# Side-chain changes in a nanobody directed at enamine/imine deaminase

The surface of enamine/imine deaminase covered by the nanobody consisted mostly of loops, with a hydrophobic patch, a lysine and an exposed strand edge.

Target sequence: MLRVISTDKAPAAVGPYSQAIAAGGLLFVSGQIPLNPLTGELATEFEAACKQSLENVLQLVTAGGSSLKNVVKVNIYIRDMGKFAILNEIYSSYFKDHKPARAVVEVSNLPKNAPVEIEAVAVIP

Starting nanobody, numbered sequentially: EVKLVESGGGLVQPGGSLRLSCAASGFTSRIDSMGWYRQTPGKQRDLVADIARSGYAIYGDSVKGRFTISRDNTKNTVYLQMNSLKPEDTAVYYCAASRDFFSVPNYWGQGTQVTVSS

Predicted starting complex, target first:
């Protein structure tokens, strides 16, 4: 049984996708560009963008009945691998001692020329 | 295909205002969003504002509250009202159009220079 997750605390799904889907005890969070759902602002500076994308992931994980400590996989897409150290600092502040499986990939572009996009998979306790 | 023609750039004092416009022509029925990106030398083009046919709009965080995007669907034209301009707004501003809202732009204008200085 699929459960569609929807919350106004993360960017609306504008297009043929859901913000997140719960199935089989897992929660799949769609890729999050750094759009603030309350203000409609896209963060263009890398550090603020990482914070906003991770905050959007957190809100969807929470809306799906999970938490950051239950995140098991994170895929991160950035346009500039030279900013990897900045990404790691921000990432660490969210996950702290929890260490999900992770990939970081440099891509040629992202929606709205965003500097970062983050998707995640979590276990629903 | 689709052609984007920008106008309205120029030199303005800090605190001043400027209005950019961009008209789309050609096969425009496939365009969902139109908007503006800006670029300074050595940097990539960053979102300034983008607006869907529906009127749904998003903004870059550095321009929120100072810039307003609007569009006239009957003229296939998008406008950017730029108020309270700062020196850091100095850039080349590119009109852009996309077939889907959350995508990379499919079409670009030639760019218009905006310079904010005393």
């Amino acid at each position: 049984m699929l459960r569609v997750i929807s919350t106004d605390k993360a960017p609306a799904a504008v297009g043929p996708y859901s913000q997140a889907i719960a199935a089989g005890g897992l929660l799949f969070v769609s890729g999050q560009i750094p759009l603030n759902p309350l203000t409609g602002e896209l963060a263009t500076e890398f550090e603020a963008a990482c914070k906003q994308s991770l905050e959007n992931v957190l809100q969807l994980v929470t809306a799906g009945g999970s938490s950051l400590k239950n995140v098991v996989k994170v895929n991160i897409y950035i346009r500039d691998m030279g900013k990897f150290a900045i990404l790691n600092e921000i990432y660490s502040s969210y996950f702290k001692d929890h260490k999900p499986a992770r990939a970081v990939v440099e891509v040629s572009n992202l929606p709205k020329n965003a500097p970062v996009e983050i998707e995640a998979v979590a276990v629903i306790p | 295909e689709v052609k984007l023609v920008e106008s309205g750039g120029g030199l303005v004092q800090p605190g001043g205002s400027l209005r950019l416009s961009c008209a789309a022509s050609g096969f425009t029925s496939r365009i969902d969003s139109m908007g503006w990106y800006r670029q300074t030398p050595g940097k990539q083009r960053d979102l300034v504002a983008d607006i869907a046919r529906s009127g749904y709009a998003i903004y870059g965080d550095s321009v929120k509250g100072r810039f307003t995007i609007s569009r006239d669907n009957t003229k296939n034209t998008v406008y950017l009202q730029m108020n309270s301009l700062k020196p850091e707004d100095t850039a080349v501003y590119y009109c852009a159009a996309s077939r889907d809202f959350f995508s990379v732009p499919n079409y670009w204008g030639q760019g218009t220079q905006v310079t904010v200085s005393s």

All structures and changes in binding described here were computed, and none was measured.

Initially, target Lys112 formed a salt bridge with binder Asp50 and lay against binder Tyr37, Ile58, Phe101 and Phe102. Binder Tyr59 and Asp61 made backbone hydrogen bonds to the target strand spanning Gly40 to Leu42. Each variant was compared with its template, the best design up to that point.

1. Y56I+S103T yielded a binder predicted to grip far less firmly than the starting template. In CDR2, Ile56 lost the tyrosine's marginal contact with target Val14 and Leu35. In CDR3, Thr103 kept the backbone hydrogen bond to target Lys112, but nearby binder Phe101 stopped packing against that lysine. Either change could have been responsible.

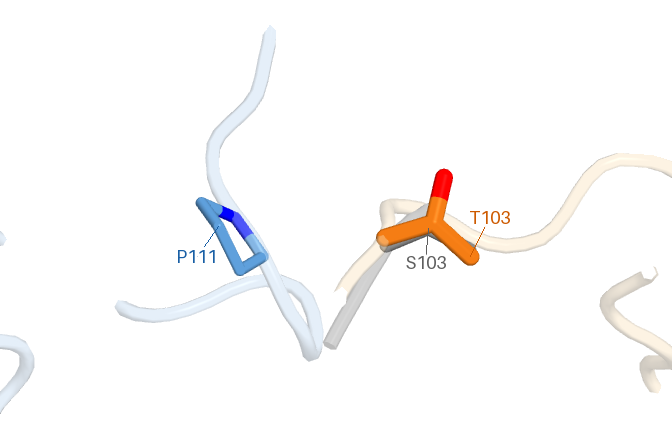
S103T beside target Pro111, with the old side chain in gray, the new in orange and the target in blue. Each close-up shows one of several predicted models, with close polar atoms joined by dashes; only those that persist from model to model count as bonds in the text.

2. With I58V+V104I, predicted binding went down. The shorter Val58 in CDR2 reached target Leu35 but no longer Lys112, which also lost contact with binder Phe102. In CDR3, Ile104 still rested on target Asn109 and Leu110, so thinner packing around the lysine seemed the likelier cause.

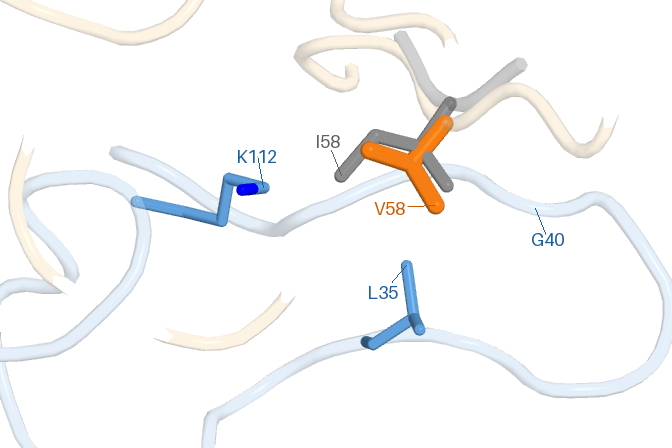
I58V with target Leu35, Gly40 and Lys112.

3. As for D50L+I58L+Y59V+F102H, the modelled binding was much looser. The variant could not be placed reliably on the target. Leu50 in CDR2 removed the charge that had paired with target Lys112, and His102 was more polar than the phenylalanine that had covered target Val14, Ile33 and Leu35. Both were plausible costs, inseparable from the other changes.

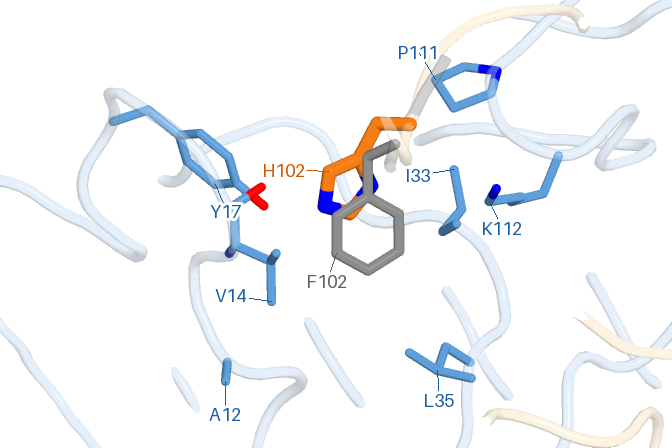
F102H, overlaid on the template's pose, with target Val14, Ile33, Leu35 and Lys112.

4. Once S33G+F101L was introduced, the binder was expected to hold much more loosely, and its position became uncertain. Ser33 in CDR1 had only grazed target Lys112, whereas binder Phe101 had packed against target Val14 and Lys112 and hydrogen-bonded to the latter through its backbone. Leucine may have replaced the flat ring poorly, or glycine may have loosened CDR1.

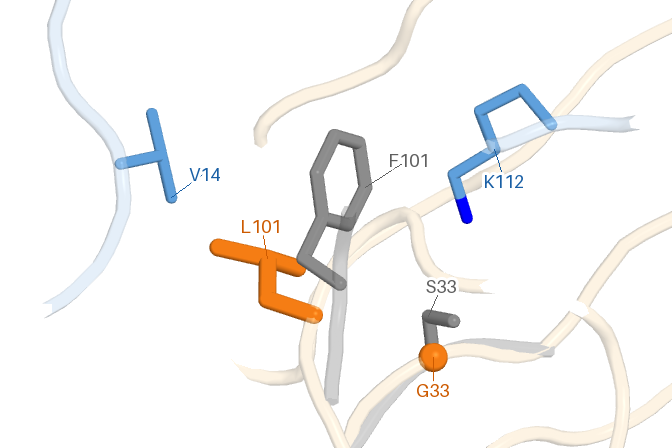
S33G+F101L, overlaid on the template's pose, with target Val14 and Lys112.

5. A52V+F102M gave a firmer predicted grip and became the template. Binder Phe102 had contacted target Val14, Ile33, Leu35 and Lys112; Met102 kept Ile33 and exchanged the rest for Tyr17 and Pro111. Its flexible, nonpolar chain may have fitted this patch better. Val52 in CDR2, like the alanine before it, made no persistent contact, although it could have helped indirectly.

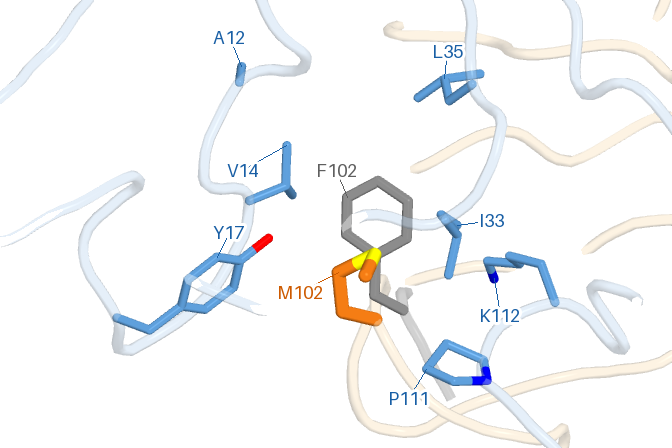
F102M among target Val14, Tyr17, Ile33, Leu35, Pro111 and Lys112.

6. With Y56V+S103V, computed binding fell sharply, and no dependable pose emerged. In the template, binder Tyr56 had rested on target Val14, and binder Ser103 had bonded to the backbone of target Lys112. As in variant 1, loss of the aromatic ring coincided with a β-branched residue at position 103, leaving their effects entangled.

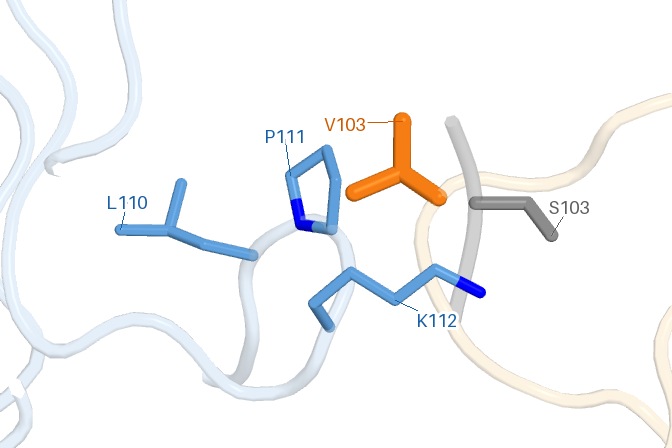
S103V, overlaid on the template's pose, with target Leu110, Pro111 and Lys112.

7. In the case of I58T+S98E+F101W+V104L, predicted binding was far looser, with no trustworthy placement. Binder Ile58 had packed against target Leu35, Gly40 and Lys112. A smaller, polar threonine there and a bulkier ring at position 101 may have disturbed the lysine's surroundings. Glu98 added charge at a CDR3 position that had lacked stable contact.

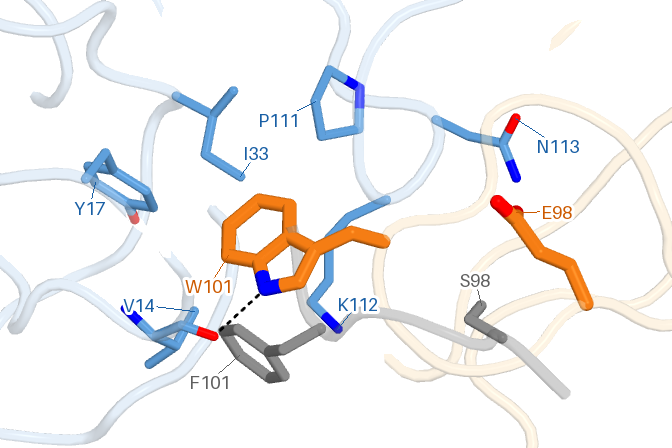
S98E+F101W with target Val14, Tyr17, Pro111, Lys112 and Asn113.

8. Once F101R+V104A was made, the modelled hold was much weaker and the pose unresolved. Arg101 would have brought positive charge close to target Lys112, while Ala104 offered less surface to target Asn109 and Leu110 than valine had. Either could have undermined CDR3.

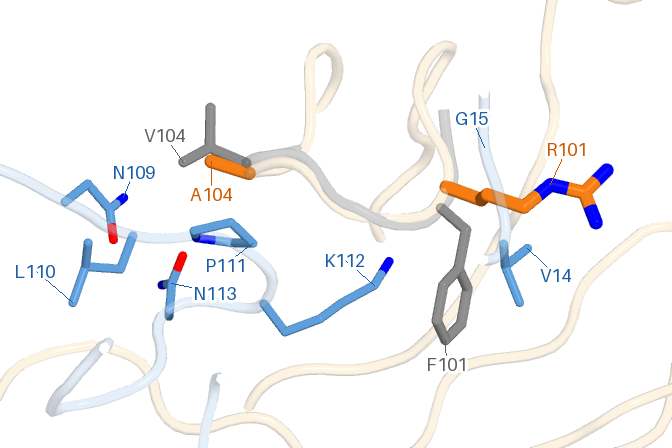
F101R+V104A, overlaid on the template's pose, with target Val14, Asn109, Leu110 and Lys112.

9. Y59F+S103D produced a binder predicted to grip about as firmly as the template, which was retained. Phe59 in CDR2 preserved the bonds to target Gly40 and Leu42, which used the backbone and needed no hydroxyl. Binder Asp103 lost the backbone bond to target Lys112 and merely brushed it and Pro111, suggesting that this bond was dispensable.

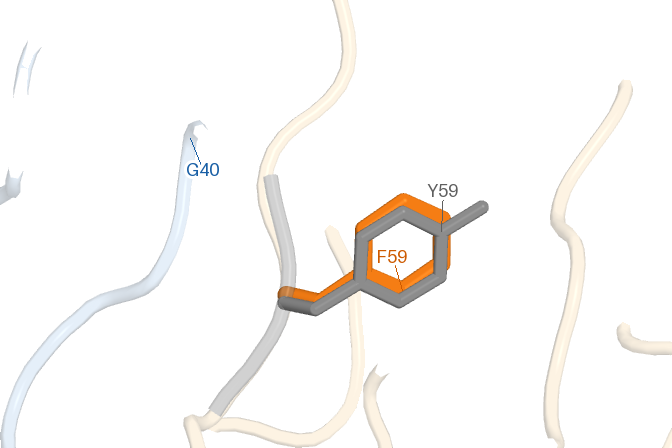
Y59F beside target Gly40.

10. With S98Q+F101Q+S103Y+V104Y, expected binding dropped steeply, and the complex could not be modelled with confidence. Polar Gln101 replaced the ring that had lain against target Val14 and Lys112. The tyrosines may also have crowded CDR3 where small residues had met the target loop from Asn109 to Lys112.

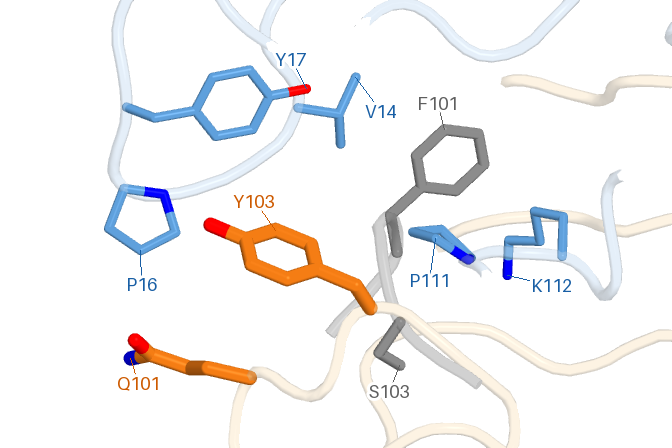
F101Q+S103Y, overlaid on the template's pose, with target Val14, Pro16, Tyr17, Pro111 and Lys112.

11. As for R99P+S103A, predicted binding was tighter, and both changes were carried forward. Binder Ala103 gave up the backbone bond to target Lys112 and only skimmed Pro111, while framework Leu47 gained packing against the lysine. Neither arginine nor proline at binder position 99 made lasting contact. Proline may have stiffened CDR3, but the contacts did not establish which change helped.

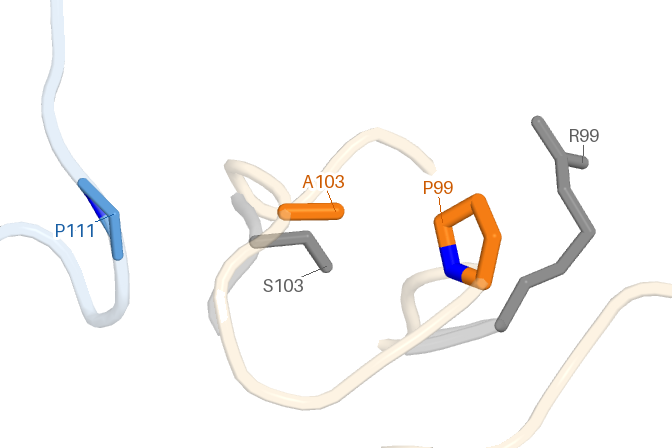
R99P+S103A with target Pro111.

12. Once F101W+M102F was introduced, the computed hold was far looser. Binder Trp101 retained the phenylalanine's contacts, but binder Phe102 reached target Tyr17 and Pro111 without methionine's contact to Ile33. Binder Leu47 also lost target Lys112. The adjacent larger rings may have prevented the loop from seating closely.

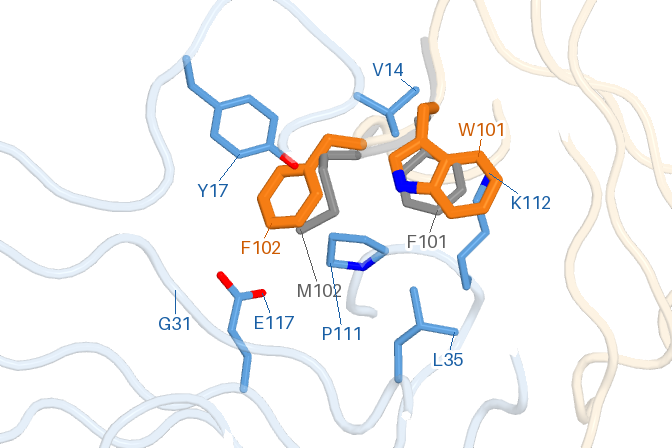
F101W+M102F with target Val14, Tyr17, Leu35, Pro111 and Lys112.

13. V52T+P105D yielded a much weaker predicted grip and no reliable pose. Binder Val52 had lightly touched target Val14, and Pro105 in CDR3 had skirted target Asn109, Leu110, Lys112 and Asn113. Such faint contacts explained little, although added polarity at the interface margin may have been costly.

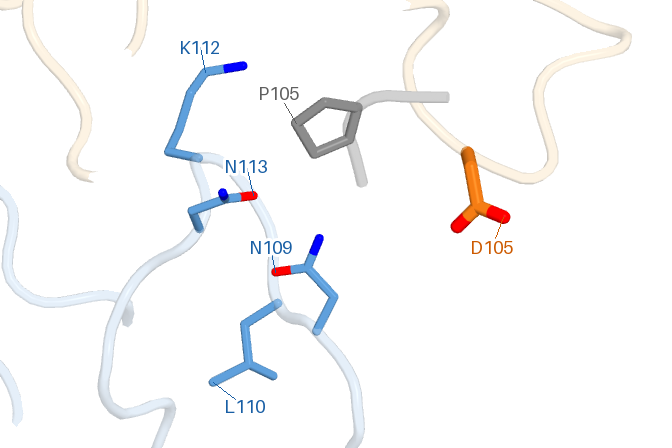
P105D, overlaid on the template's pose, with target Asn109, Leu110, Lys112 and Asn113.

14. With Y59F+D100N, modelled binding declined. Binder Phe59 again kept its backbone bonds. In CDR3, Asn100 still grazed target Lys112 but no longer Pro16, and binder Leu47 lost its packing on the lysine. Because Y59F had been tolerated in variant 9, removal of a negative charge near the lysine was the more plausible cause, though it was not isolated.

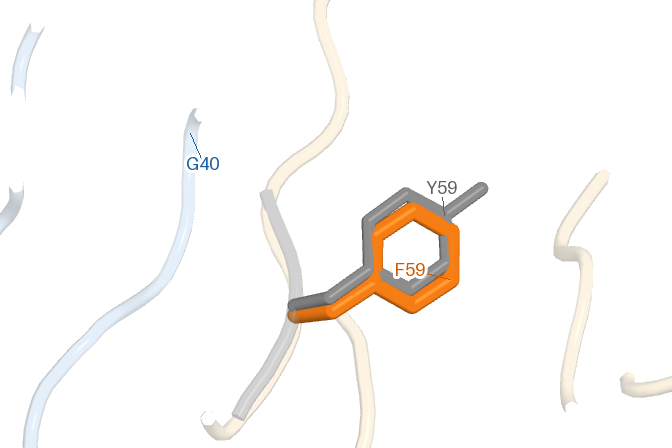
Y59F next to target Gly40.

15. In the case of D32L+M102F+A103S+P105N, the binder was predicted to hold far more loosely, and its placement was doubtful. The variant undid earlier changes at positions 102 and 103, removing the methionine that had met target Tyr17, Ile33 and Pro111. That may have mattered more than replacing Asp32 in CDR1 or binder Pro105, which had made little or no contact.

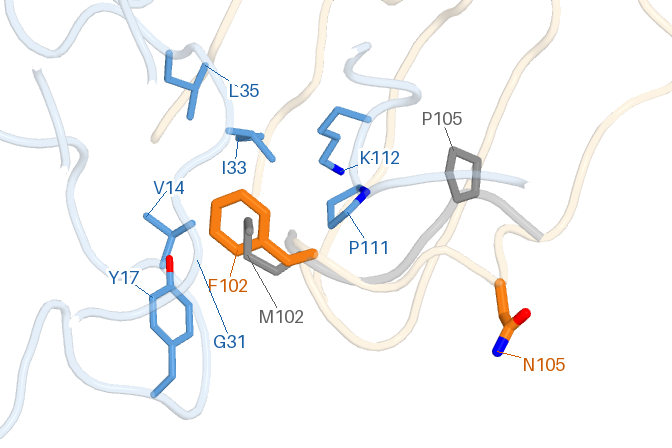
M102F+P105N with target Val14, Tyr17, Ile33, Pro111 and Lys112.

16. Once R30S+S98A+P105N+N106D was introduced, the binder was expected to bind more tightly, and it became the template. Binder Asn105 retained only a light touch on target Asn113, while position 30 in CDR1 and positions 98 and 106 in CDR3 lacked stable contacts before and after. The contacts therefore did not explain the gain; altered loop shape or a more negative net charge might have contributed.

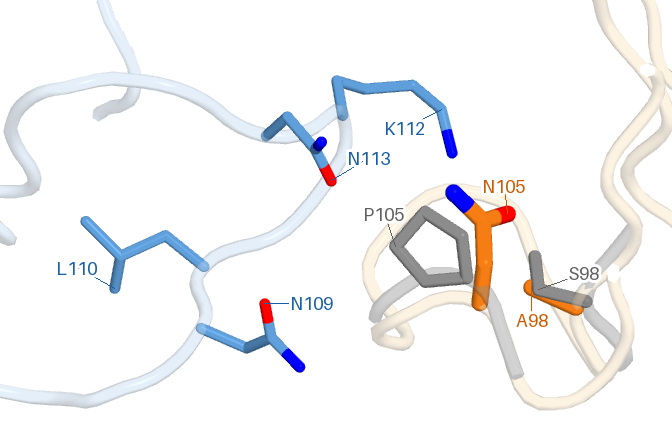
S98A+P105N with target Asn109, Leu110, Lys112 and Asn113.

Variant 16 was the best design overall, carrying R30S+A52V+S98A+R99P+F102M+S103A+P105N+N106D. Its interface was modelled with confidence, and its predicted binding was far stronger than that of the starting nanobody.

Final sequence: EVKLVESGGGLVQPGGSLRLSCAASGFTSSIDSMGWYRQTPGKQRDLVADIVRSGYAIYGDSVKGRFTISRDNTKNTVYLQMNSLKPEDTAVYYCAAAPDFMAVNDYWGQGTQVTVSS

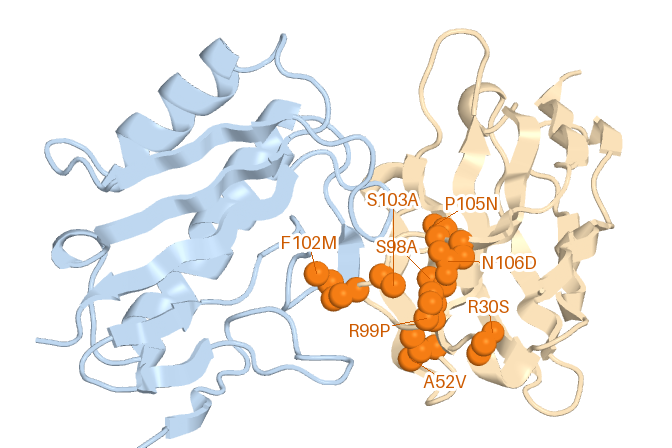
The final complex, with the target in pale blue, the binder in pale orange and side chains differing from the start as orange spheres.

Taken together, the predictions favored a binder that enclosed target Lys112, with an acidic Asp50, a hydrogen-bonding Ser33, and aromatic or aliphatic packing from Tyr37, Leu47, Ile58 and Phe101. Binder Tyr59 and Asp61 held the target strand through their backbones. Nonpolar contacts completed the interface: binder Tyr56 on target Val14, flexible Met102 on target Tyr17, Ile33 and Pro111, and compact Val104 on target Asn109 and Leu110. Within CDR3, a small Ala103 paired with Pro99 was preferred.

The predictions disfavored variants that replaced binder Tyr56, Ile58, Phe101 or Val104, removed the charge of Asp50 or Asp100, restored phenylalanine at 102, or put a β-branched or bulky residue at 103. Because every variant combined changes, these preferences for individual positions remained inferences.